# Fitting a minibinder to a tryptophan-bearing helix of a GTPase

A tryptophan stood out from one helix of the target, a GTPase or possibly one domain of it, alongside a stretch of leucines, isoleucines and valine. A 67-residue minibinder was modeled against this helix and the neighboring loops. All structures here were computed, so every effect on binding is a prediction rather than a measurement.

Target sequence: MEVKRAYGIYHADGGILGELSYVWGKIRGTAHCALCDITHKGVSMKKEWREMSDNLDFDIELLHLNEQFPELEKITLGKTPCVVVSHGENLEIIVDADDLEECKKSVNSFRETLESALRSALTE

Starting binder sequence: GFELERYYDRPPEELDDGFRRRFEELKDRYRDPDEFLRYLLRYVLDNGLSEEEFVYYFLYYIRDYLN

Predicted starting complex, target first:
Amino acid sequence: MEVKRAYGIYHADGGILGELSYVWGKIRGTAHCALCDITHKGVSMKKEWREMSDNLDFDIELLHLNEQFPELEKITLGKTPCVVVSHGENLEIIVDADDLEECKKSVNSFRETLESALRSALTE
Amino acid sequence: GFELERYYDRPPEELDDGFRRRFEELKDRYRDPDEFLRYLLRYVLDNGLSEEEFVYYFLYYIRDYLN
Repeated sequence: MEVKRAYGIYHADGGILGELSYVWGKIRGTAHCALCDITHKGVSMKKEWREMSDNLDFDIELLHLNEQFPELEKITLGKTPCVVVSHGENLEIIVDADDLEECKKSVNSFRETLESALRSALTE
Repeated sequence: GFELERYYDRPPEELDDGFRRRFEELKDRYRDPDEFLRYLLRYVLDNGLSEEEFVYYFLYYIRDYLN
């Protein structure tokens, strides 16, 4: 079964003020988002992330909490950060927050985790 | 990515000591990031600065934590 699209869901609100709130919360130790740490260093997207995402066989869209469409939000509520894949008419979380923590901020570790999770999910 | 990235490597046009003092006062008073930012932004707007200037000043003052 072929993946149409993936969604990486940050554990943070989007928009300028949402991003500032997250950044300040992170500095103060009150906010944490493993996916944010994988994709960005500070406020800048990692070059490794751009390169990895460009080489995937499908698009991966990065979304903040308040940027999700309703069906996606229902699936991810209380479960962010995570990665959801769309295949056929289905949405499924295939990489959860604990999986993302185990990536240790590494883009390459994320790629390996994503590919492994896709193999497992799609063969079931 | 983050929308903040477009503000990151720009120095502020001028240093505002009033902003720095208010920043330090509010960060000790308000632990919740949303409350802290709301009051700090209110100060900036009340003093004739724009929301855009606020973002530049804020990122400049916290830049060492962002690296």

The binder's N-terminal loop and helix 1 lay against target Ile16, Glu19 and the loop containing His40 and Val43. Helices 2, 3 and 4 covered the target helix from Leu17 through Trp24 to Arg28. At each step, a script made swaps in the template, the best binder so far, and the variant was compared with that template.

## Trp24 and the surrounding surface

In the F23N, L37P variant, the predicted interaction with the target was greatly weakened. Binder Phe23 had rested on target Trp24, and binder Leu37 on Leu20 and Ser21. The variant could not be placed reliably, so its contacts were unknown. Asparagine offers little surface to an indole ring, and proline tends to break helices, so either could have been responsible.

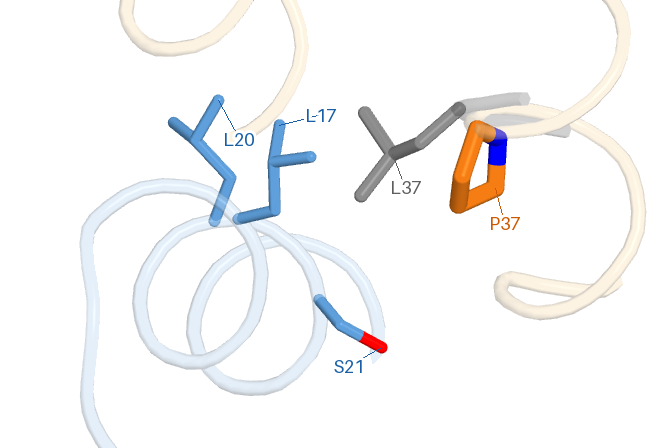
L37P laid onto the earlier pose near target Leu17, Leu20 and Ser21, with the old side chain gray, the new one orange and target residues blue. In every panel, a dashed line is a polar contact in that particular model; the description keeps to bonds found in a majority of the models.

With L4Q and E51D, the binder likely ranked far below the template. Binder Leu4 had nestled among target Ile16, Glu19, Leu20 and Val43, whereas Glu51 only grazed Leu17. No dependable pose emerged. I suspected the polar glutamine in that mostly greasy spot, although the swaps were not separated.

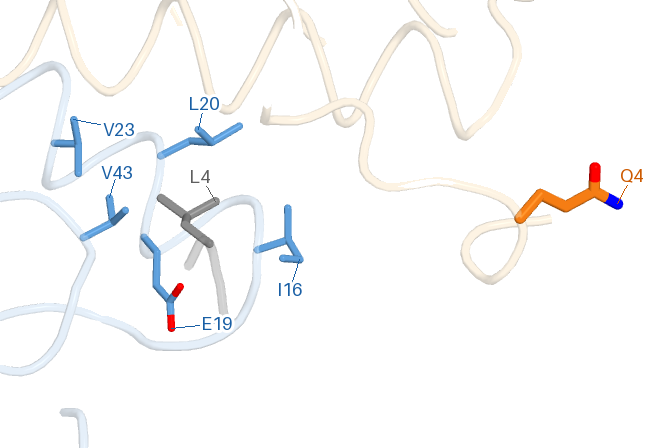
L4Q laid onto the earlier pose, among target Ile16, Glu19, Leu20, Val23 and Val43.

Our model estimated that F23R and L66A sharply diminished binding, leaving the docking uncertain. Arginine replaced the binder ring that met target Trp24, and alanine shortened the side chain that had reached target Val23. Both plausibly cost nonpolar contact.

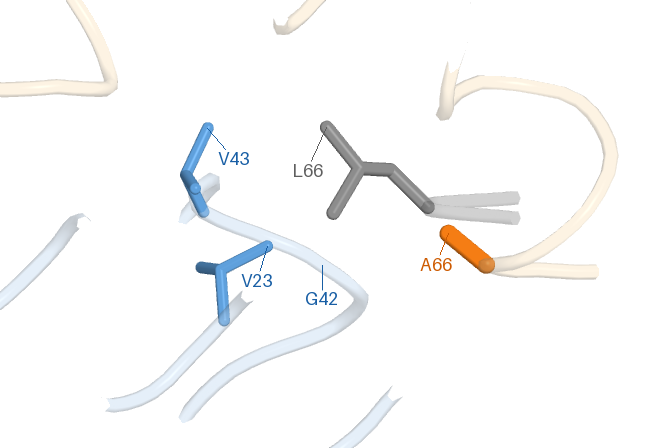
L66A beside target Val23, Gly42 and Val43.

The G1E, E5S, F23H and Y65V variant looked like a much worse binder than the template in the prediction. Binder Gly1 had skimmed target Glu19, His40 and Met45, Glu5 had touched Ser44, and Tyr65 had lain on Ile27. Histidine kept a ring at position 23, but a smaller, more polar one. With four swaps and no trustworthy pose, the cause stayed open.

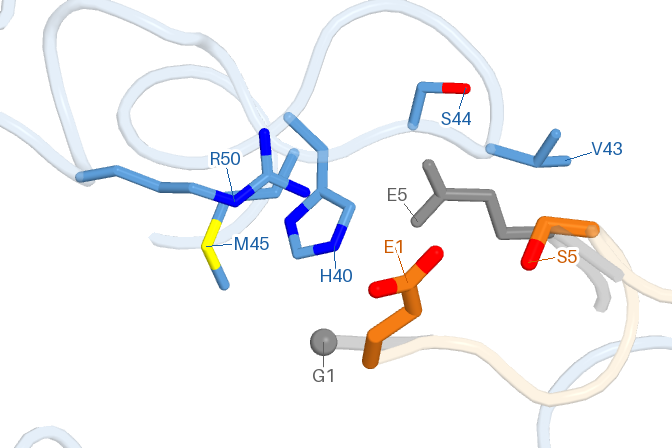
E5S and G1E near target His40, Val43, Ser44, Met45 and Arg50.

## The C-terminal end and the helical faces

In the Y65E, L66I variant, the modeled interaction was strengthened, and this became the template. Binder Glu65 still lay against target Ile27, presumably through its methylene groups, so a ring was not required there. At position 66, leucine had touched target Val23, while isoleucine settled against Gly42. Its branched shape may have suited that loop, though these modest changes did not clearly explain the gain.

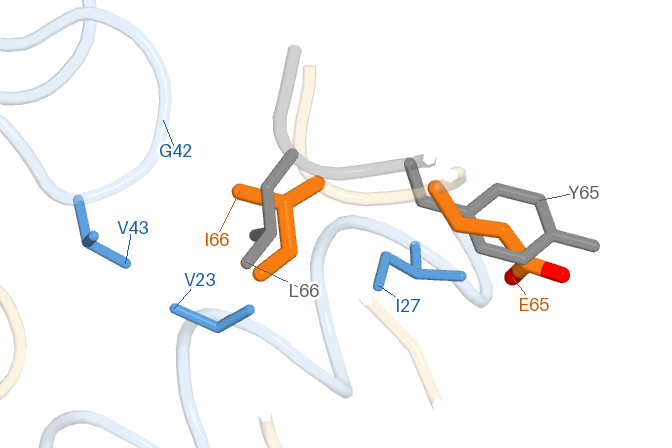
L66I and Y65E with target Val23, Ile27, Gly42 and Val43.

With F23H and D34E, the binder was predicted to rank well below the new template, and its placement was unresolved. Binder Asp34 had hydrogen-bonded to target Ser21, and glutamate's extra methylene could have spoiled that geometry. Histidine had also again displaced the phenyl ring facing target Trp24.

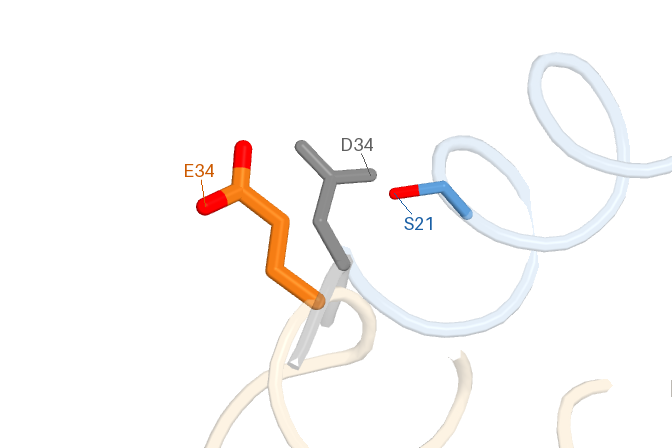
D34E laid onto the earlier pose beside target Ser21.

By our model's estimate, F58L and L59K greatly diminished binding. Binder Phe58 had spanned target Leu20 and Trp24, with Leu59 also against Leu20. No convincing complex formed. Leucine has less reach than phenylalanine, and lysine would have brought a charge to a nonpolar surface, where shedding water is costly.

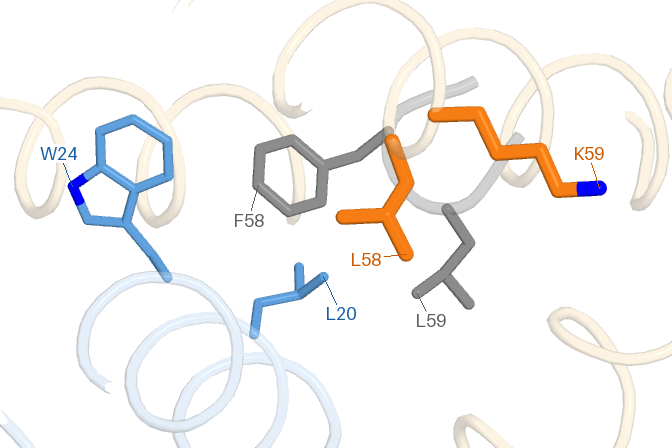
F58L and L59K facing target Leu20 and Trp24.

## The N-terminal segment and the helix 3 contacts

The E5M and F36H variant looked, computationally, far poorer than the template. Binder Glu5 had leaned on target Ser44, and Phe36 on Trp24. There was no secure pose to inspect, but histidine would have made another neighbor of the indole more polar.

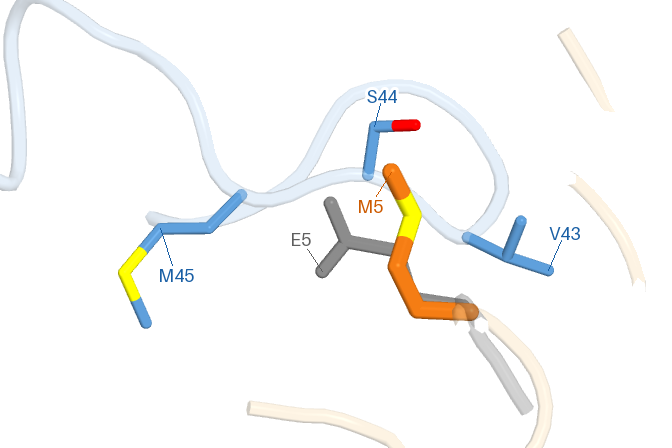
E5M near target Val43, Ser44 and Met45.

In the E5Y, F36I variant, the predicted interaction was again severely weakened, with no settled binding mode. Isoleucine kept binder position 36 hydrophobic but lacked a flat face for target Trp24. The bulky tyrosine beside target Ser44 was an equally possible cause.

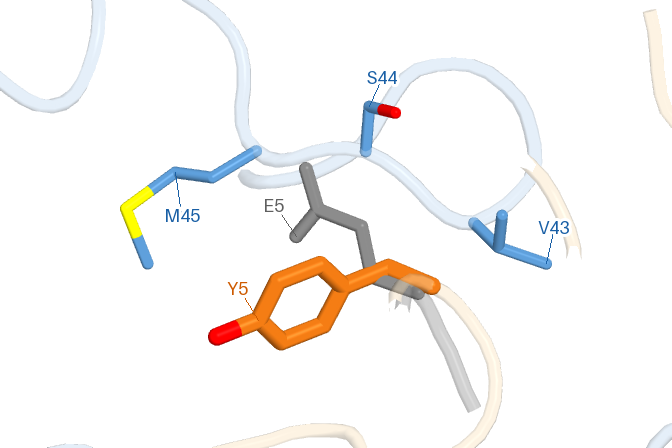
E5Y alongside target Val43, Ser44 and Met45.

With F2S and E51D, the binder likely fell far below the template. Binder Phe2 had sat among target Tyr10, Glu19, Cys36, His40, Val43 and His64, with a backbone hydrogen bond to His40. Serine gave this up for a hydrogen bond to Glu19. Binder Asp51 lost the faint touch on Leu17, while Glu3 picked up target Gly15. The vacated pocket seemed the likeliest explanation.

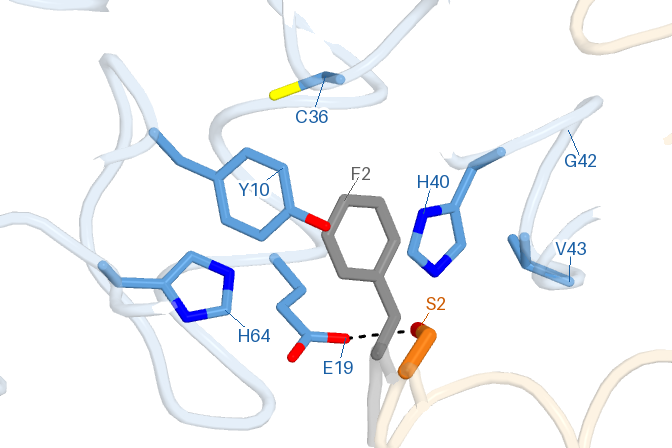
F2S with target Tyr10, Glu19, Cys36, His40, Gly42, Val43 and His64.

Our model estimated that F2L and F36L diminished binding. Binder Leu2 left the phenylalanine's pocket for target Met45, while Leu36 still met Trp24. Binder Glu5 and Asp28 gained salt bridges to target Arg50 and Arg28, respectively, and Phe54 replaced Leu41 against target Leu17. These additions evidently did not compensate, suggesting that the pocket needed more than hydrophobicity alone.

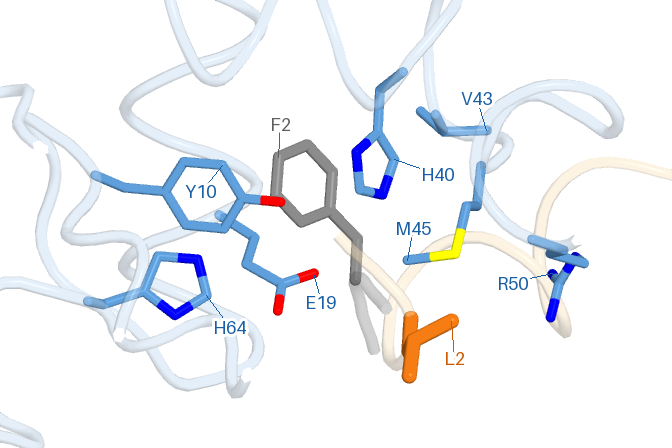
F2L with target Tyr10, Glu19, His40, Val43, Met45, Arg50 and His64.

The E3T and F54M variant looked like a far worse binder in the calculation, and its orientation was doubtful. Binder Glu3 had touched target Ile16 and made a backbone hydrogen bond to Glu19, despite their like charges. Threonine removed that repulsion but is a poorer helix former, while methionine replaced the rigid ring on target Leu20. Either might have outweighed any electrostatic relief.

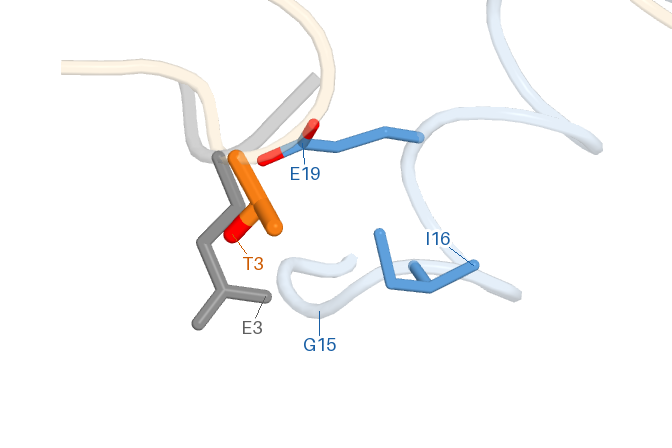
E3T near target Gly15, Ile16 and Glu19.

In the E5R, Y8K, L41Y and I66L variant, the computed interaction was drastically weakened. The original binder residues had contacted target Ser44, Val43, Leu17 and Gly42, respectively. Without a credible pose I could not apportion the loss, although leucine at 66 had been compatible with the starting complex. Lysine by Val43 and a hydroxyl by Leu17 both put polar groups near nonpolar ones.

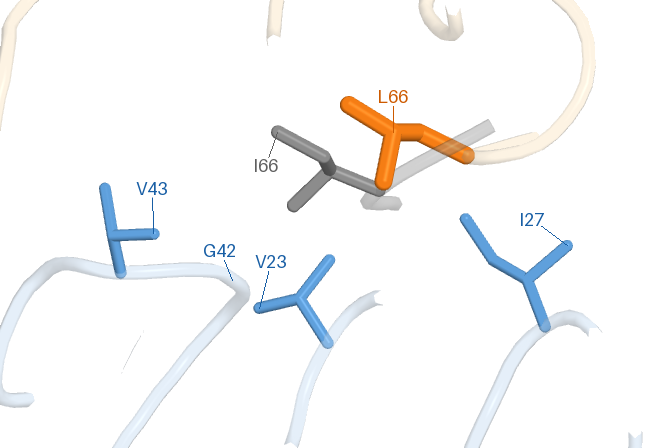
I66L near target Val23, Ile27, Gly42 and Val43.

With Y7A and D34S, the binder likely ranked below the template. Alanine lost the tyrosine's contact with target Ile16, and serine only brushed target Ser21, where aspartate had hydrogen-bonded. Binder Phe2, though unchanged, lost target Tyr10, Cys36 and its backbone bond to His40. Trimming these side chains may therefore have loosened the N-terminal segment as well.

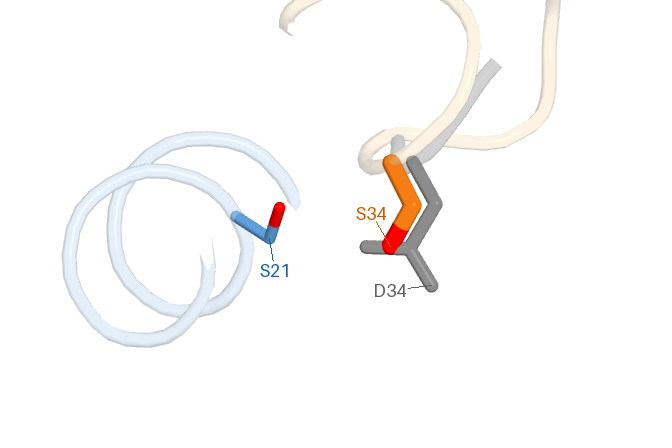
D34S beside target Ser21.

Our model suggested that L4I and F36Y cut binding steeply, and it found no reliable arrangement. Isoleucine moved the branch point of the binder side chain wedged among target Ile16, Leu20 and Val43, and tyrosine added a hydroxyl near target Trp24. Both swaps were conservative, hinting that at least one site was sensitive to exact shape.

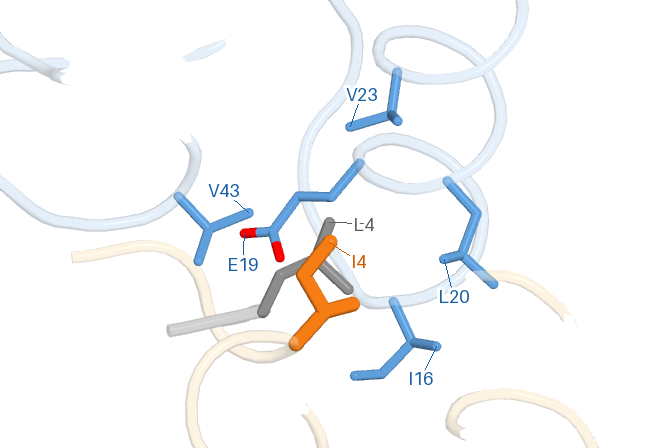
L4I among target Ile16, Glu19, Leu20, Val23 and Val43.

## The Ile16, Leu17 and Leu20 patch

The E13D, L49K, V55A and F58M variant looked like a better binder in the prediction and became the template. Binder positions 13 and 49 made no lasting target contact before or after. Val55 had pressed on target Ile16, whereas alanine only grazed Ile16 and Leu20. Met58 kept Leu20 but lost Trp24. Meanwhile, binder Glu51 gained target Ile16 and Phe54 gained Leu17. Slimmer side chains may have let helix 4 reseat, though no single swap could be credited.

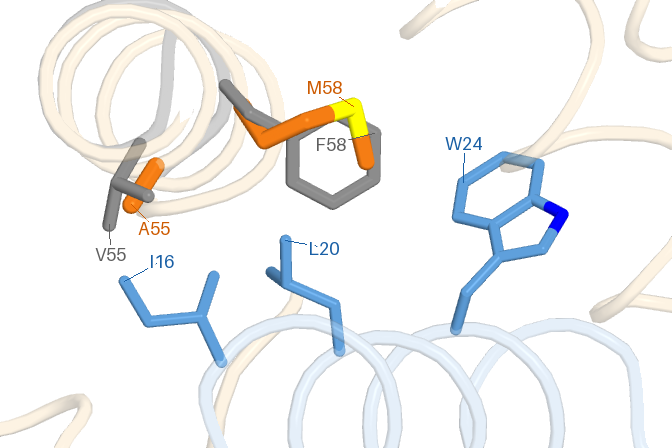
F58M and V55A facing target Ile16, Leu20 and Trp24.

In the L4A, K27R variant, the predicted interaction was greatly weakened and the pose became indeterminate. Alanine would have left a gap where binder Leu4 met target Ile16, Leu20 and Val43. Binder Lys27 had lain along target Trp24 with a backbone hydrogen bond to Arg28, and arginine's broader tip might also have fitted poorly.

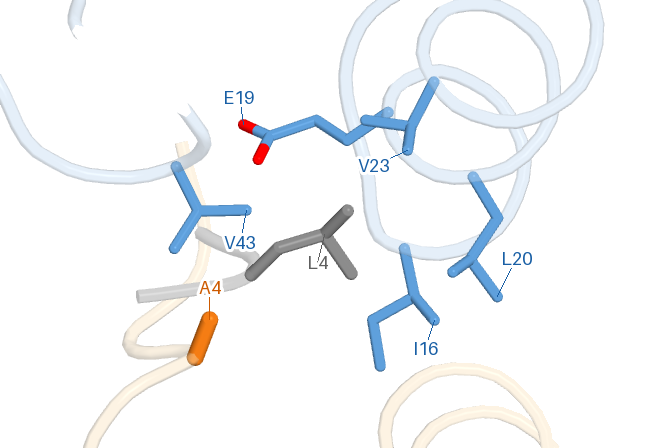
L4A among target Ile16, Glu19, Leu20, Val23 and Val43.

With Y7N and L41I, the binder was expected to rank far below the template, and it could not be positioned with any certainty. Asparagine removed the binder ring covering target Ile16, as alanine had earlier. Isoleucine, branched close to the backbone, may have reached target Leu17 less well than leucine did.

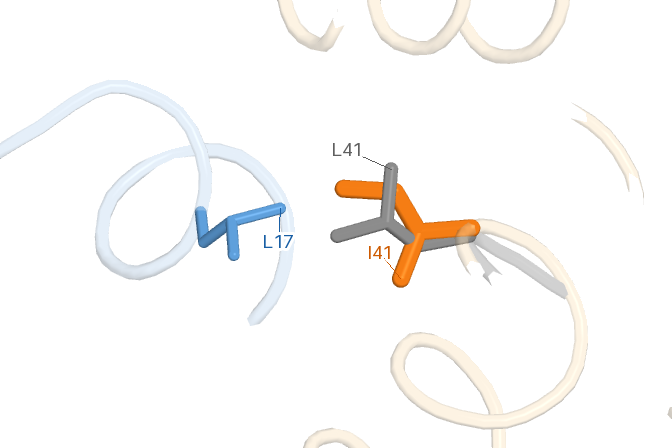
L41I beside target Leu17.

Our model estimated that L37V and L41F boosted binding, and both were kept. Binder Val37 retained target Leu20 and Ser21 and added Leu17, which Phe41 also contacted. Binder Met58 now reached target Trp24, while Pro33 left it. The smaller and larger side chains may have complemented each other around Leu17, with valine sparing the helix as proline would not.

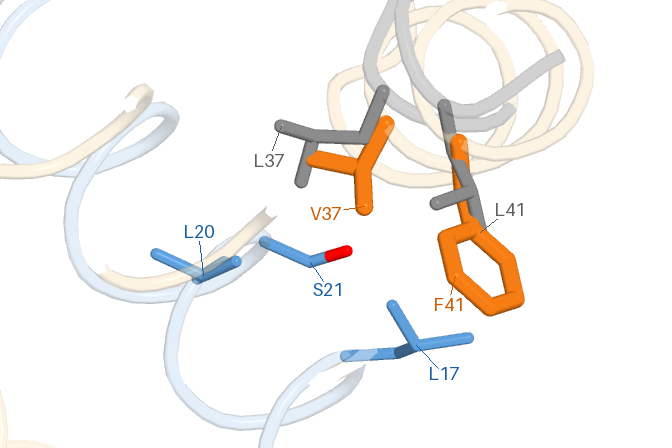
L37V and L41F against target Leu17, Leu20 and Ser21.

## The whole interface

That variant was the best overall, carrying E13D, L37V, L41F, L49K, V55A, F58M, Y65E and L66I. It was predicted to bind far better than the starting design, with a confidently modeled interface.

Final binder sequence: GFELERYYDRPPDELDDGFRRRFEELKDRYRDPDEFVRYLFRYVLDNGKSEEEFAYYMLYYIRDEIN

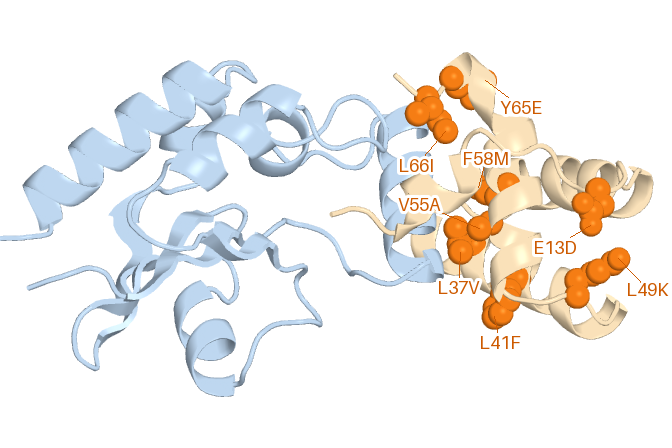
The final complex, with the target pale blue, the binder pale orange and the side chains that differ from the start as orange spheres.

Because swaps always came in groups, preferences at single positions remained inferences. The predictions favored phenylalanine at binder position 2, in the pocket lined by target Tyr10, Cys36, His40, Val43 and His64, and leucine at 4, between Ile16, Leu20 and Val43. Binder Tyr7 and Tyr8 covered Ile16 and Val43. Around target Trp24, the predictions favored phenylalanines at binder 23 and 36, supported by Lys27, Met58 and Ile62.

Target Leu17 and Leu20 suited a fitted nonpolar surface from binder Val37, Phe41, Phe54, Met58 and Leu59, with a small residue at 55. The favored polar contacts were binder Asp34 to target Ser21 and the backbone hydrogen bonds to target Glu19, Arg28 and His40. At the edge, binder Glu65 sufficed against target Ile27, with Ile66 against Val23 and Gly42.

The predictions argued against shrinking or reshaping binder Phe2, Leu4 and Tyr7, replacing the phenyl rings beside Trp24, putting proline in helix 3, bringing polar groups onto the leucine patch, or trading pocket contacts for salt bridges.